# Refining a minibinder against a dihydroxybiphenyl dioxygenase domain

The surface this binder covers runs along a β-strand of its target, over the neighboring loops and onto one face of a helix, mixing hydrophobic side chains with charged ones and exposed backbone. The target is a dihydroxybiphenyl dioxygenase domain-containing protein from the Microgenomates group, and the binder is a three-helix protein of 66 residues. All structures and binding effects described here are computed, and none has been tested by experiment.

Target sequence: MKSDDYSSFLDSWFSNIEKSGIDISGFPLDHLGYSVGSSEEYEETKKEFFKKKDKLASEIIFSGRRVAVIQLLKPLEYRDYHISAIELLEPKKGEKTFTGFEHAEFIISEPFEDMVKKYPKLPWDTNNINKPDFPRLKLVFDNEMELKFRHTPILKS

Starting binder sequence: GFDELWNEESEEMTDEQLEAFEKIYNKANKDFEKFVKDFDEEAYYEAYDAWDEKIEEILKRFLASQ

Here is the predicted structure of the unmutated complex.
């Protein structure tokens, strides 16, 4: 896994947010999402985290593929953000994916609908705001990077 | 281990089989996560190695029942 690539990803990701005009002041950055191109690469990437003594906080099968939440021993540092988790995504059956960071997710306390009302011209994806298991609000940028919002941390204690 | 068997078999499983195994896997893994919650680093990795063998066996039994 190329964990040092996260700074380049976040440079581009935050540039998209700045252009959007969304005020992110005070929002914690909960985790980054990292996709891989095959089930074999998913396994190799997990082993690389274990060699660094990162902890597998959870692993589930979701929509026919594995999703792991990795709790980092050393949080990623970017500006004033401290990122303690990576979500590792196995590709879905028949899906072609690239290897790399694909999204980042903030925690917010306000209702998702209030975010949409504040920025009504943005192309929000609201399909999942009422999901019982993993409610989230999503914005997909032109370069296919994703900005997500959730109400609870991905790491459970 | 589990990863090799999963790589070989999951592409051949139907959506119904995948959904059924999801429930089995997620329950078993949730129990494992609870079991190791307070383990130190060394104990956790030893338990994880044993868990890998156990979850592989669970997948084998599931496949044999199909």
């Amino acid at each position: 896994m190329k964990s040092d690539d996260y700074s380049s990803f976040l440079d581009s990701w935050f540039s998209n947010i700045e252009k959007s005009g969304i005020d992110i002041s005070g929002f914690p950055l909960d985790h980054l999402g990292y996709s891989v191109g095959s089930s074999e690469e998913y396994e190799e990437t997990k082993k690389e985290f274990f060699k660094k003594k990162d902890k597998l906080a959870s692993e589930i099968i979701f929509s026919g593929r594995r999703v792991a939440v990795i709790q980092l021993l050393k949080p990623l540092e970017y500006r004033d953000y401290h990122i303690s988790a990576i979500e590792l995504l196995e590709p879905k059956k028949g899906e072609k994916t690239f290897t790399g960071f694909e999204h980042a997710e903030f925690i917010i306390s306000e209702p998702f609908e209030d975010m949409v009302k504040k920025y009504p011209k943005l192309p929000w994806d609201t399909n999942n705001i009422n999901k019982p298991d993993f409610p989230r609000l999503k914005l997909v940028f032109d370069n296919e990077m994703e900005l997500k919002f959730r109400h609870t941390p991905i790491l459970k204690s | 281990g589990f990863d090799e068997l999963w790589n070989e078999e999951s592409e051949e499983m139907t959506d119904e089989q995948l959904e059924a195994f999801e429930k089995i896997y997620n329950k078993a893994n949730k129990d494992f996560e609870k079991f190791v919650k307070d383990f130190d680093e060394e104990a956790y990795y030893e338990a994880y190695d044993a868990w890998d063998e156990k979850i592989e066996e669970i997948l084998k039994r599931f496949l044999a029942s199909q």

In the starting model, the binder's first helix places Asp3 between the target's Lys46 and Arg66, and Trp6 against the target's Ile61 and Arg66. The second helix follows the target strand from Ser58 to Ile61, and the third meets the target's Phe50 and Lys53 to Leu56. Each variant is built from, and compared with, the best design so far, called the current lead.

## 1. E33I/E41Q

Binder Glu33 rests against the target's Ser58 and hydrogen-bonds to the backbone of Glu59, while binder Glu41 lies against the target's Lys53. Following E33I/E41Q, the binder is predicted to bind about as tightly as the starting design, which remains the lead.

Ile33 cannot make the hydrogen bond but covers the target's Ala57 and Ser58. Gln41 stays beside Lys53 and bonds to its backbone. The gains and losses may simply cancel.

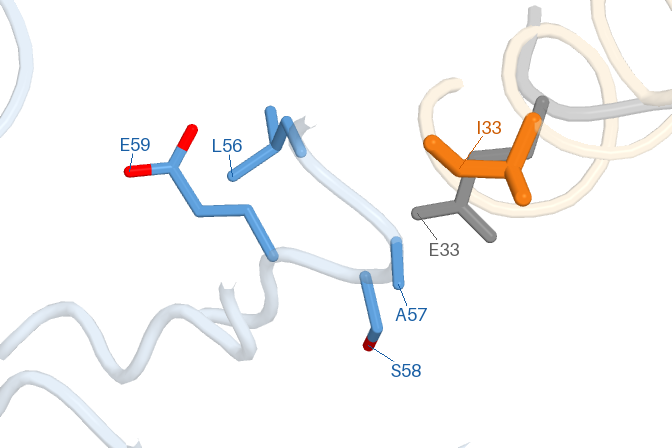
E33I beside target residues Leu56 to Glu59, with the old side chain in gray, the new one in orange and the target's residues in blue. Only one of the repeated predictions is pictured each time, with dashes for its possible hydrogen bonds; only those that persist from model to model count as bonds in the text.

## 2. N26F/N29E

Both binder asparagines hydrogen-bond to the target strand: Asn26 to the backbone of Ile61, while also touching Ile60, and Asn29 to the backbone of Glu59. When N26F/N29E is evaluated, the result is a far looser predicted binder than the current lead.

The modeling finds no reliable bound arrangement. Phenylalanine cannot replace an amide's hydrogen bond, and Glu29 would bring negative charge toward the target's Glu59, so either substitution could be responsible.

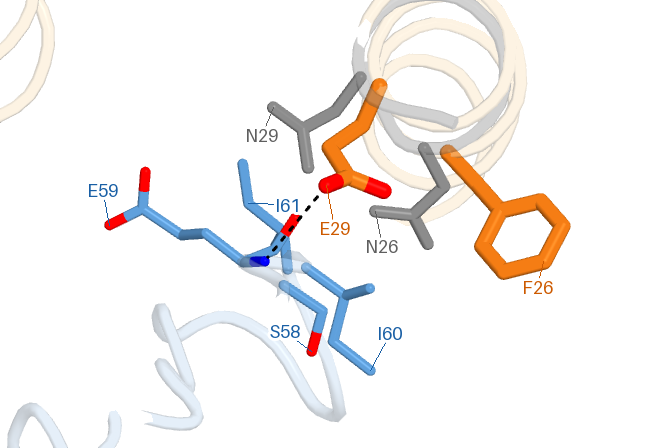
N29E and N26F beside target residues Ser58 to Ile61.

## 3. F2Y/E22D

Binder Phe2 only grazes the target's Arg66, and binder Glu22 leans on the target's Ile61. For the F2Y/E22D variant, we would expect much weaker binding than the lead's.

Its placement on the target is uncertain. Aspartate holds its charge closer to the backbone and favors helices less than glutamate, which may suit a spot beside isoleucine poorly. A contribution from Tyr2 cannot be excluded.

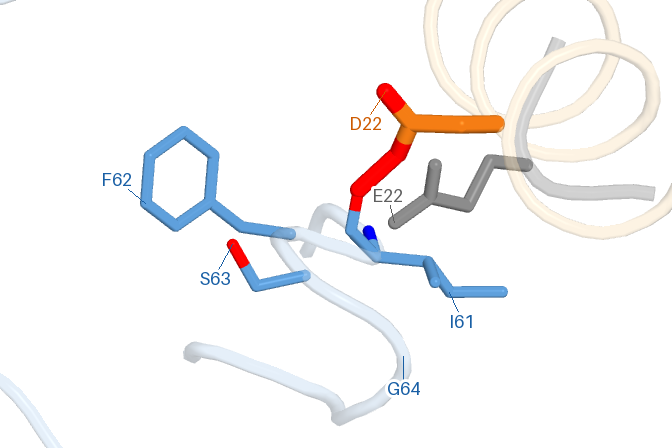
E22D near target residues Ile61 to Gly64.

## 4. E22A/I55V

Binder Glu22 contacts the target's Ile61, whereas binder Ile55, in the third helix, has no lasting contact with the target. For the binder carrying E22A/I55V, predicted association is strongly favored, and this variant becomes the current lead.

Ala22 still touches Ile61, and Val55 remains off the interface. Alanine plausibly helps by keeping a nonpolar contact, removing a charge beside a hydrophobic residue and stabilizing the helix. The two substitutions are not tested separately, so they share the credit.

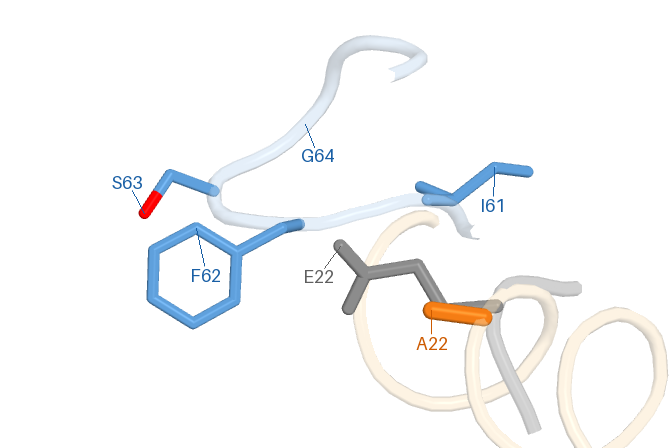
E22A near target residues Ile61 to Gly64.

## 5. E11R/N26H

Binder Glu11 brushes the target's Lys93, and binder Asn26 bonds to the backbone of the target's Ile61. Following E11R/N26H, the binder is expected to hold the target far less tightly than the lead does.

No dependable complex emerges. Histidine can form hydrogen bonds, but its ring may not fit where the smaller amide does. Suspicion falls on position 26 because Glu11 has so little contact to lose.

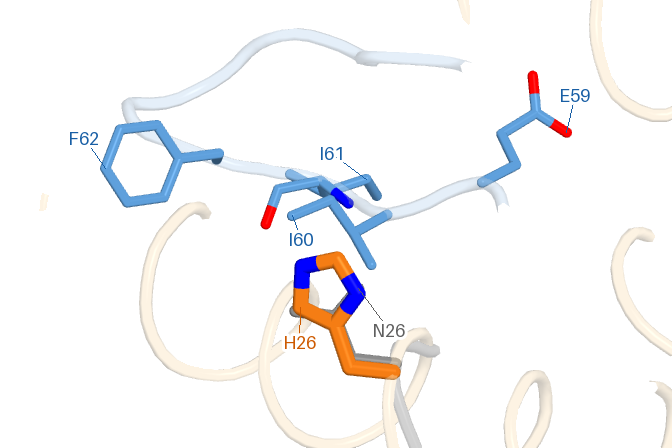
N26H near target residues Glu59 to Phe62, with the variant laid onto the earlier design's pose.

## 6. E11S/Y44F

In the current lead, binder Glu11 and Tyr44 make only light contact with the target's Lys93 and Leu56, respectively. Evaluating E11S/Y44F gives a binder predicted to be about as tight as the lead, which is retained.

Ser11 and Phe44 keep those light contacts, and binder Tyr45 moves its backbone hydrogen bond from the target's Asp54 to Phe50. The hydroxyl of Tyr44 appears dispensable in this setting.

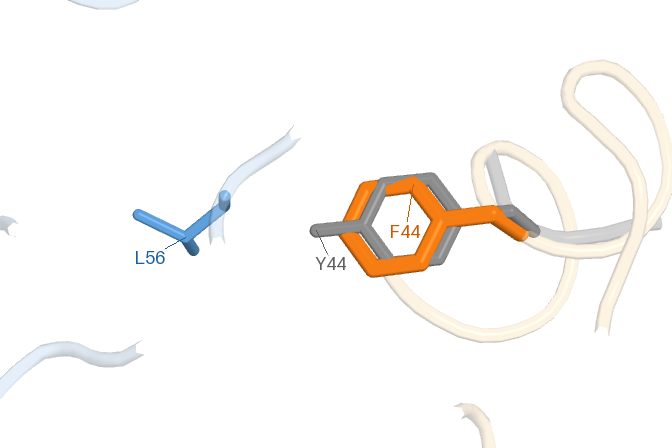
Y44F beside the target's Leu56.

## 7. E11W/A22Y

Binder Glu11 sits at the fringe of the target's Lys93, and binder Ala22 lies against the target's Ile61. For the E11W/A22Y variant, we would expect binding to be far weaker than the lead's.

The model cannot place this binder with confidence. A tyrosine ring at position 22 may crowd the helix away from the strand, although the equally bulky change at position 11 could also matter.

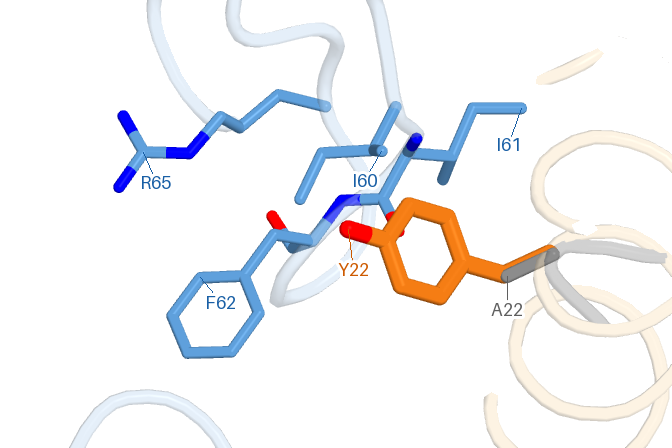
A22Y near the target's Ile60, Ile61, Phe62 and Arg65, with the variant laid onto the earlier design's pose.

## 8. A22Q/N26D

Binder Ala22 and Asn26 lie a helical turn apart, over the target's Ile60 and Ile61. With A22Q/N26D, modeled association is strongly disfavored relative to the lead.

Gln22 reaches the target's Ile61 and Phe62 and bonds to the backbone of Ser63, while Asp26 keeps the contacts of asparagine. However, the binder shifts, and its Glu33 loses the bond to the target's Glu59 backbone. The added contacts may come at the price of poorer seating, or of a partly buried charge at position 26.

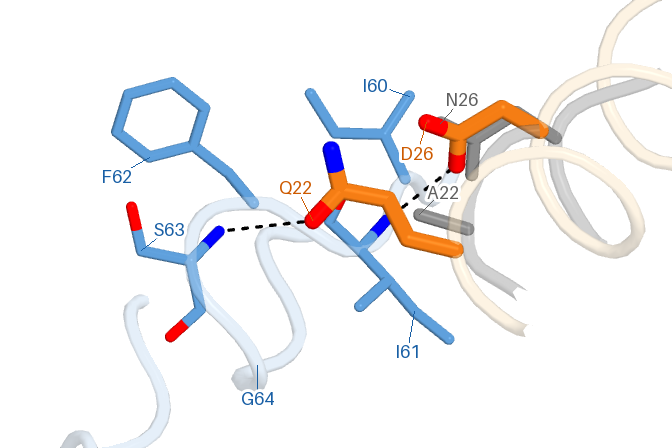
A22Q and N26D beside target residues Ile60 to Gly64.

## 9. N7E/N26F

Binder Asn7 rests on the target's Ser39, and binder Asn26 touches Ile60 and bonds to the Ile61 backbone. Following N7E/N26F, the binder is predicted to bind much less tightly than the lead.

Phe26 keeps the Ile60 contact but loses the hydrogen bond. Glu7 only skims the target's Ser39 and Glu40, adding negative charge near an acidic patch. Both changes are plausible liabilities.

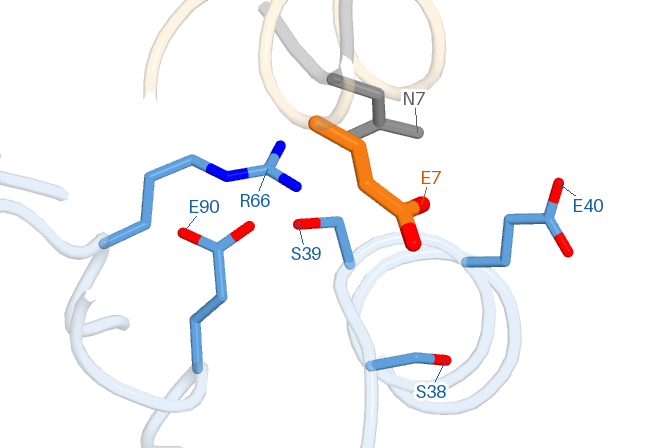
N7E near the target's Ser38, Ser39, Glu40, Arg66 and Glu90.

## 10. E9K/E11K

Binder Glu9 has no persistent target contact, and binder Glu11 just reaches the target's Lys93. Evaluating E9K/E11K gives a tighter predicted binder, which becomes the current lead.

Lys11 forms a salt bridge with the target's Glu40, while Lys9 stays clear of the interface. Binder Asn7 gains a hydrogen bond to the target's Glu43, and binder Asp3 regains a salt bridge with Lys46, though it also nears the like-charged Glu59. Binder Glu33 loses its backbone bond. Making this acidic helix less negative probably suits the target's nearby glutamates.

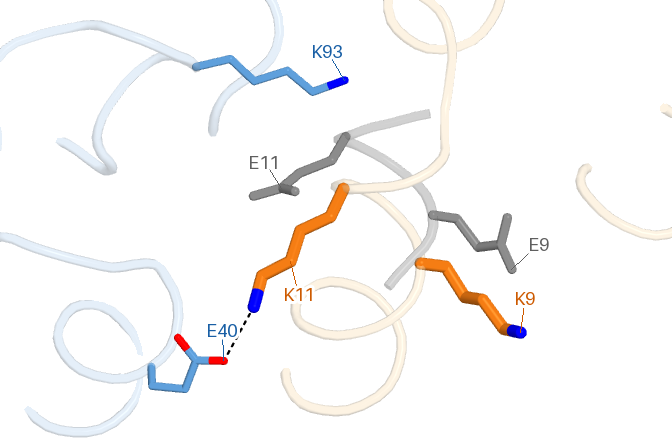
E11K and E9K with the target's Glu40 and Lys93.

## 11. E8K/F35K

Neither Glu8 nor Phe35 of the binder touches the target consistently. For the E8K/F35K variant, we would expect weaker binding than the lead's.

Neither lysine finds a steady partner, so the contacts do not explain the loss. Phe35 may support the binder's own fold.

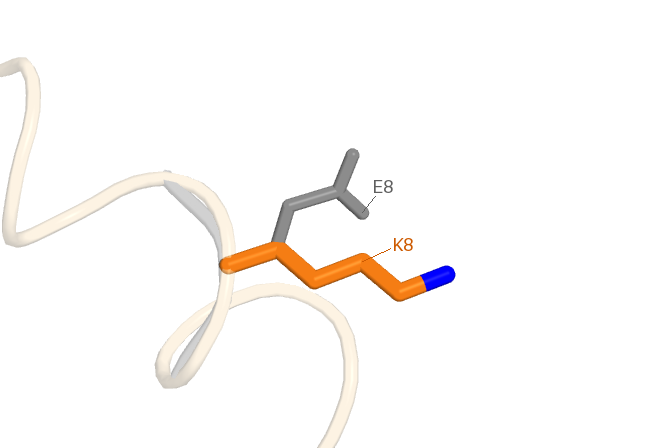
E8K, with no target residue close enough to be drawn.

## 12. Y25V/Y44Q

Binder Tyr25 spans the target's Glu59, Ile60 and Ile61 and hydrogen-bonds to Glu59. Binder Tyr44 now lies against the target's Lys55 and Leu56 and bonds to the Leu56 backbone. For the binder carrying Y25V/Y44Q, computed association is heavily disfavored.

No convincing bound structure is found. Removing both rings probably strips broad surface from the interface, and valine has neither the reach nor the hydroxyl of Tyr25.

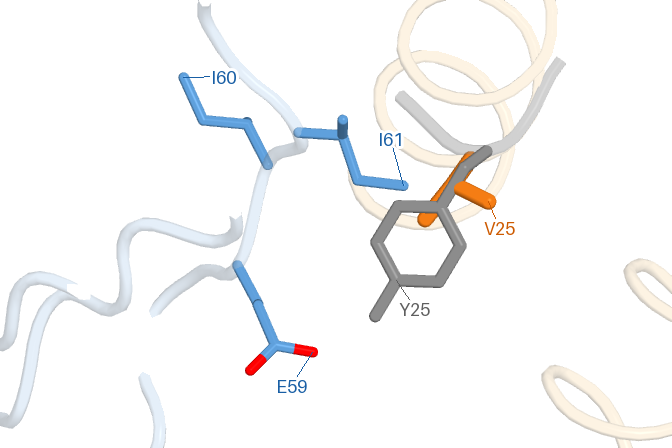
Y25V near target residues Glu59 to Ile61, with the variant laid onto the earlier design's pose.

## 13. E33D/Y44H

Binder Glu33 contacts the target's Ser58, and binder Tyr44 covers the target's Lys55 and Leu56. Following E33D/Y44H, the binder is expected to bind less tightly than the lead.

His44 preserves the tyrosine's contacts, including the backbone bond, but the shorter Asp33 hardly reaches the target's Ala57 and Ser58. Binder Tyr48 gains a bond to the target's Lys46, while binder Asp3 loses its Lys46 salt bridge and Asn7 its Glu43 bond. Smaller side chains here may subtly reseat the whole binder.

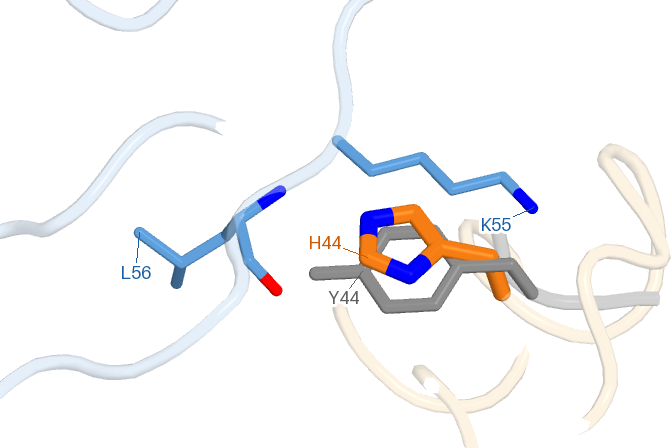
Y44H beside the target's Lys55 and Leu56.

## 14. S10A/Y44S

Binder Ser10 grazes the target's Lys93, and binder Tyr44 lies along the target's Lys55 and Leu56. Evaluating S10A/Y44S yields a much looser predicted binder than the lead.

Ala10 behaves like the serine, but Ser44 loses steady contact with the target. Binder Tyr45 also gives up its bond to the target's Asp54 backbone, and binder Lys37 leaves the target's Ser157. Since phenylalanine is tolerated at position 44, the missing ring is the likeliest cause.

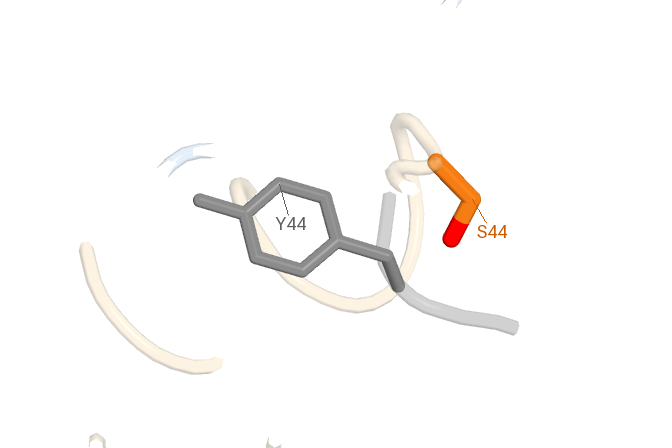
Y44S, with the old binder laid onto the new pose and no target residue close enough to be drawn.

## 15. S10V/K11S

Binder Ser10 lightly touches the target's Lys93, and binder Lys11 pairs with the target's Glu40. For the S10V/K11S variant, we would expect binding on par with that of the lead, which stays in place.

Val10 brushes the target's Ser39, Gly64 and Lys93, and Ser11 trades the salt bridge for a glancing contact with Lys93. Either valine compensates, or the salt bridge matters less than the earlier removal of negative charge.

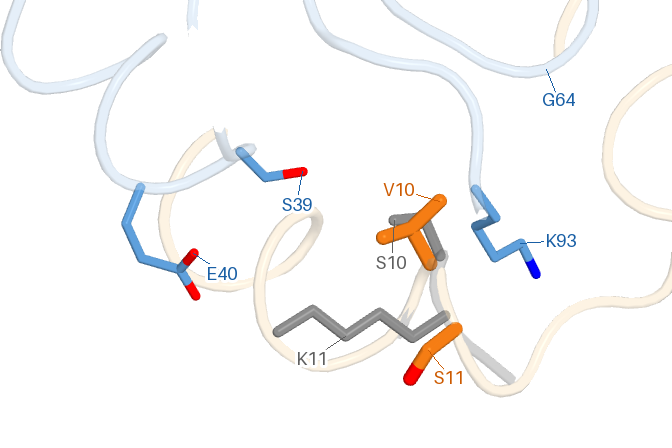
S10V and K11S near the target's Ser39, Glu40, Gly64 and Lys93.

## 16. A22G/E33R

Binder Ala22 meets the target's Ile61, and binder Glu33 meets the target's Ser58. With A22G/E33R, predicted association is disfavored relative to the lead.

Gly22 nearly loses touch with Ile61. Arg33 keeps the Ser58 contact and bonds to the backbone of the target's Ala57 and Ser157, but binder Lys37 no longer touches Ser157. The new bonds may not repay the lost methyl group and glycine's tendency to loosen a helix.

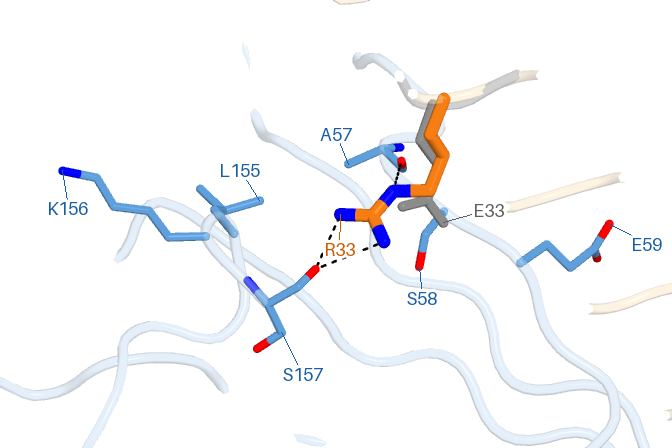
E33R near target residues Ala57 to Glu59 and Leu155 to Ser157.

## 17. N29M/F39L

Binder Asn29 lies against the target's Glu59 and bonds to its backbone, while Phe39, in a binder loop, skims the target's Lys55. Following N29M/F39L, the binder is predicted to bind more tightly, and it becomes the current lead.

Met29 gives up the hydrogen bond but stretches across the target's Ser58 and Glu59, and Leu39 keeps the faint Lys55 contact. Binder Tyr45 now touches the target's Lys53 and bonds to its backbone, while binder Tyr25 eases off Ile60 and Tyr44 off the Leu56 side chain. A flexible, uncharged side chain may cover this stretch of strand better, though Leu39 could contribute too.

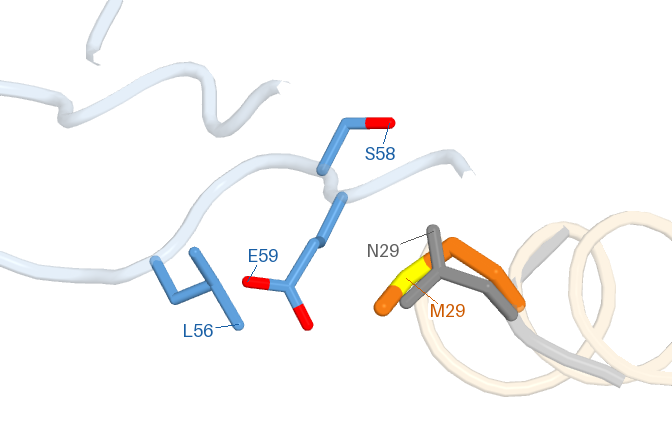
N29M near the target's Leu56, Ser58 and Glu59.

## The final design

The best design overall is variant 17, which carries E9K/E11K/E22A/N29M/F39L/I55V. Its interface is modeled with confidence, and it is predicted to bind far better than the starting design.

Final binder sequence: GFDELWNEKSKEMTDEQLEAFAKIYNKAMKDFEKFVKDLDEEAYYEAYDAWDEKVEEILKRFLASQ

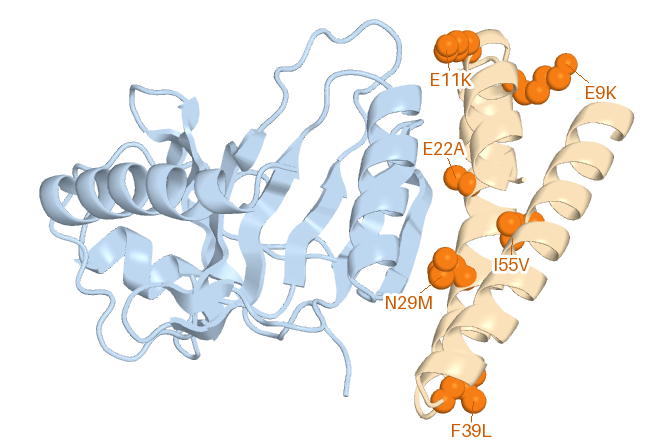
The final complex, with the target in pale blue, the binder in pale orange and the side chains that differ from the start as orange spheres.

## What this target wants from a binder

The predictions favor a helix seated closely along the target strand from Ser58 to Ile61. Binder Trp6, Phe21, Ala22 and Tyr25 surround the target's Ile61. Position 22 does best with alanine, as variants with larger residues or glycine fare worse. Every variant replacing Asn26 is predicted to bind far more weakly, which argues for a small neutral amide bonded to the Ile61 backbone. Methionine suits position 29, and position 33 accepts glutamate or isoleucine. Because the substitutions come in pairs, these preferences remain inferences.

On one flank, the predictions favor tyrosine or phenylalanine at binder position 44, with Tyr45 and Tyr48 covering the target's Phe50. On the other, the final model pairs binder Asp3 with the target's Lys46 and Arg66, and binder Asn7 with Glu43 and Arg66. Less negative charge at binder positions 9 and 11 appears helpful, although the salt bridge to the target's Glu40 seems optional.

The changes to avoid, by these predictions, are bulk at binder positions 22 and 26, new acidic groups at 7, 26 or 29, and loss of the aromatic rings at 25 and 44. Extra lysines or hydrogen bonds do not by themselves improve predicted binding.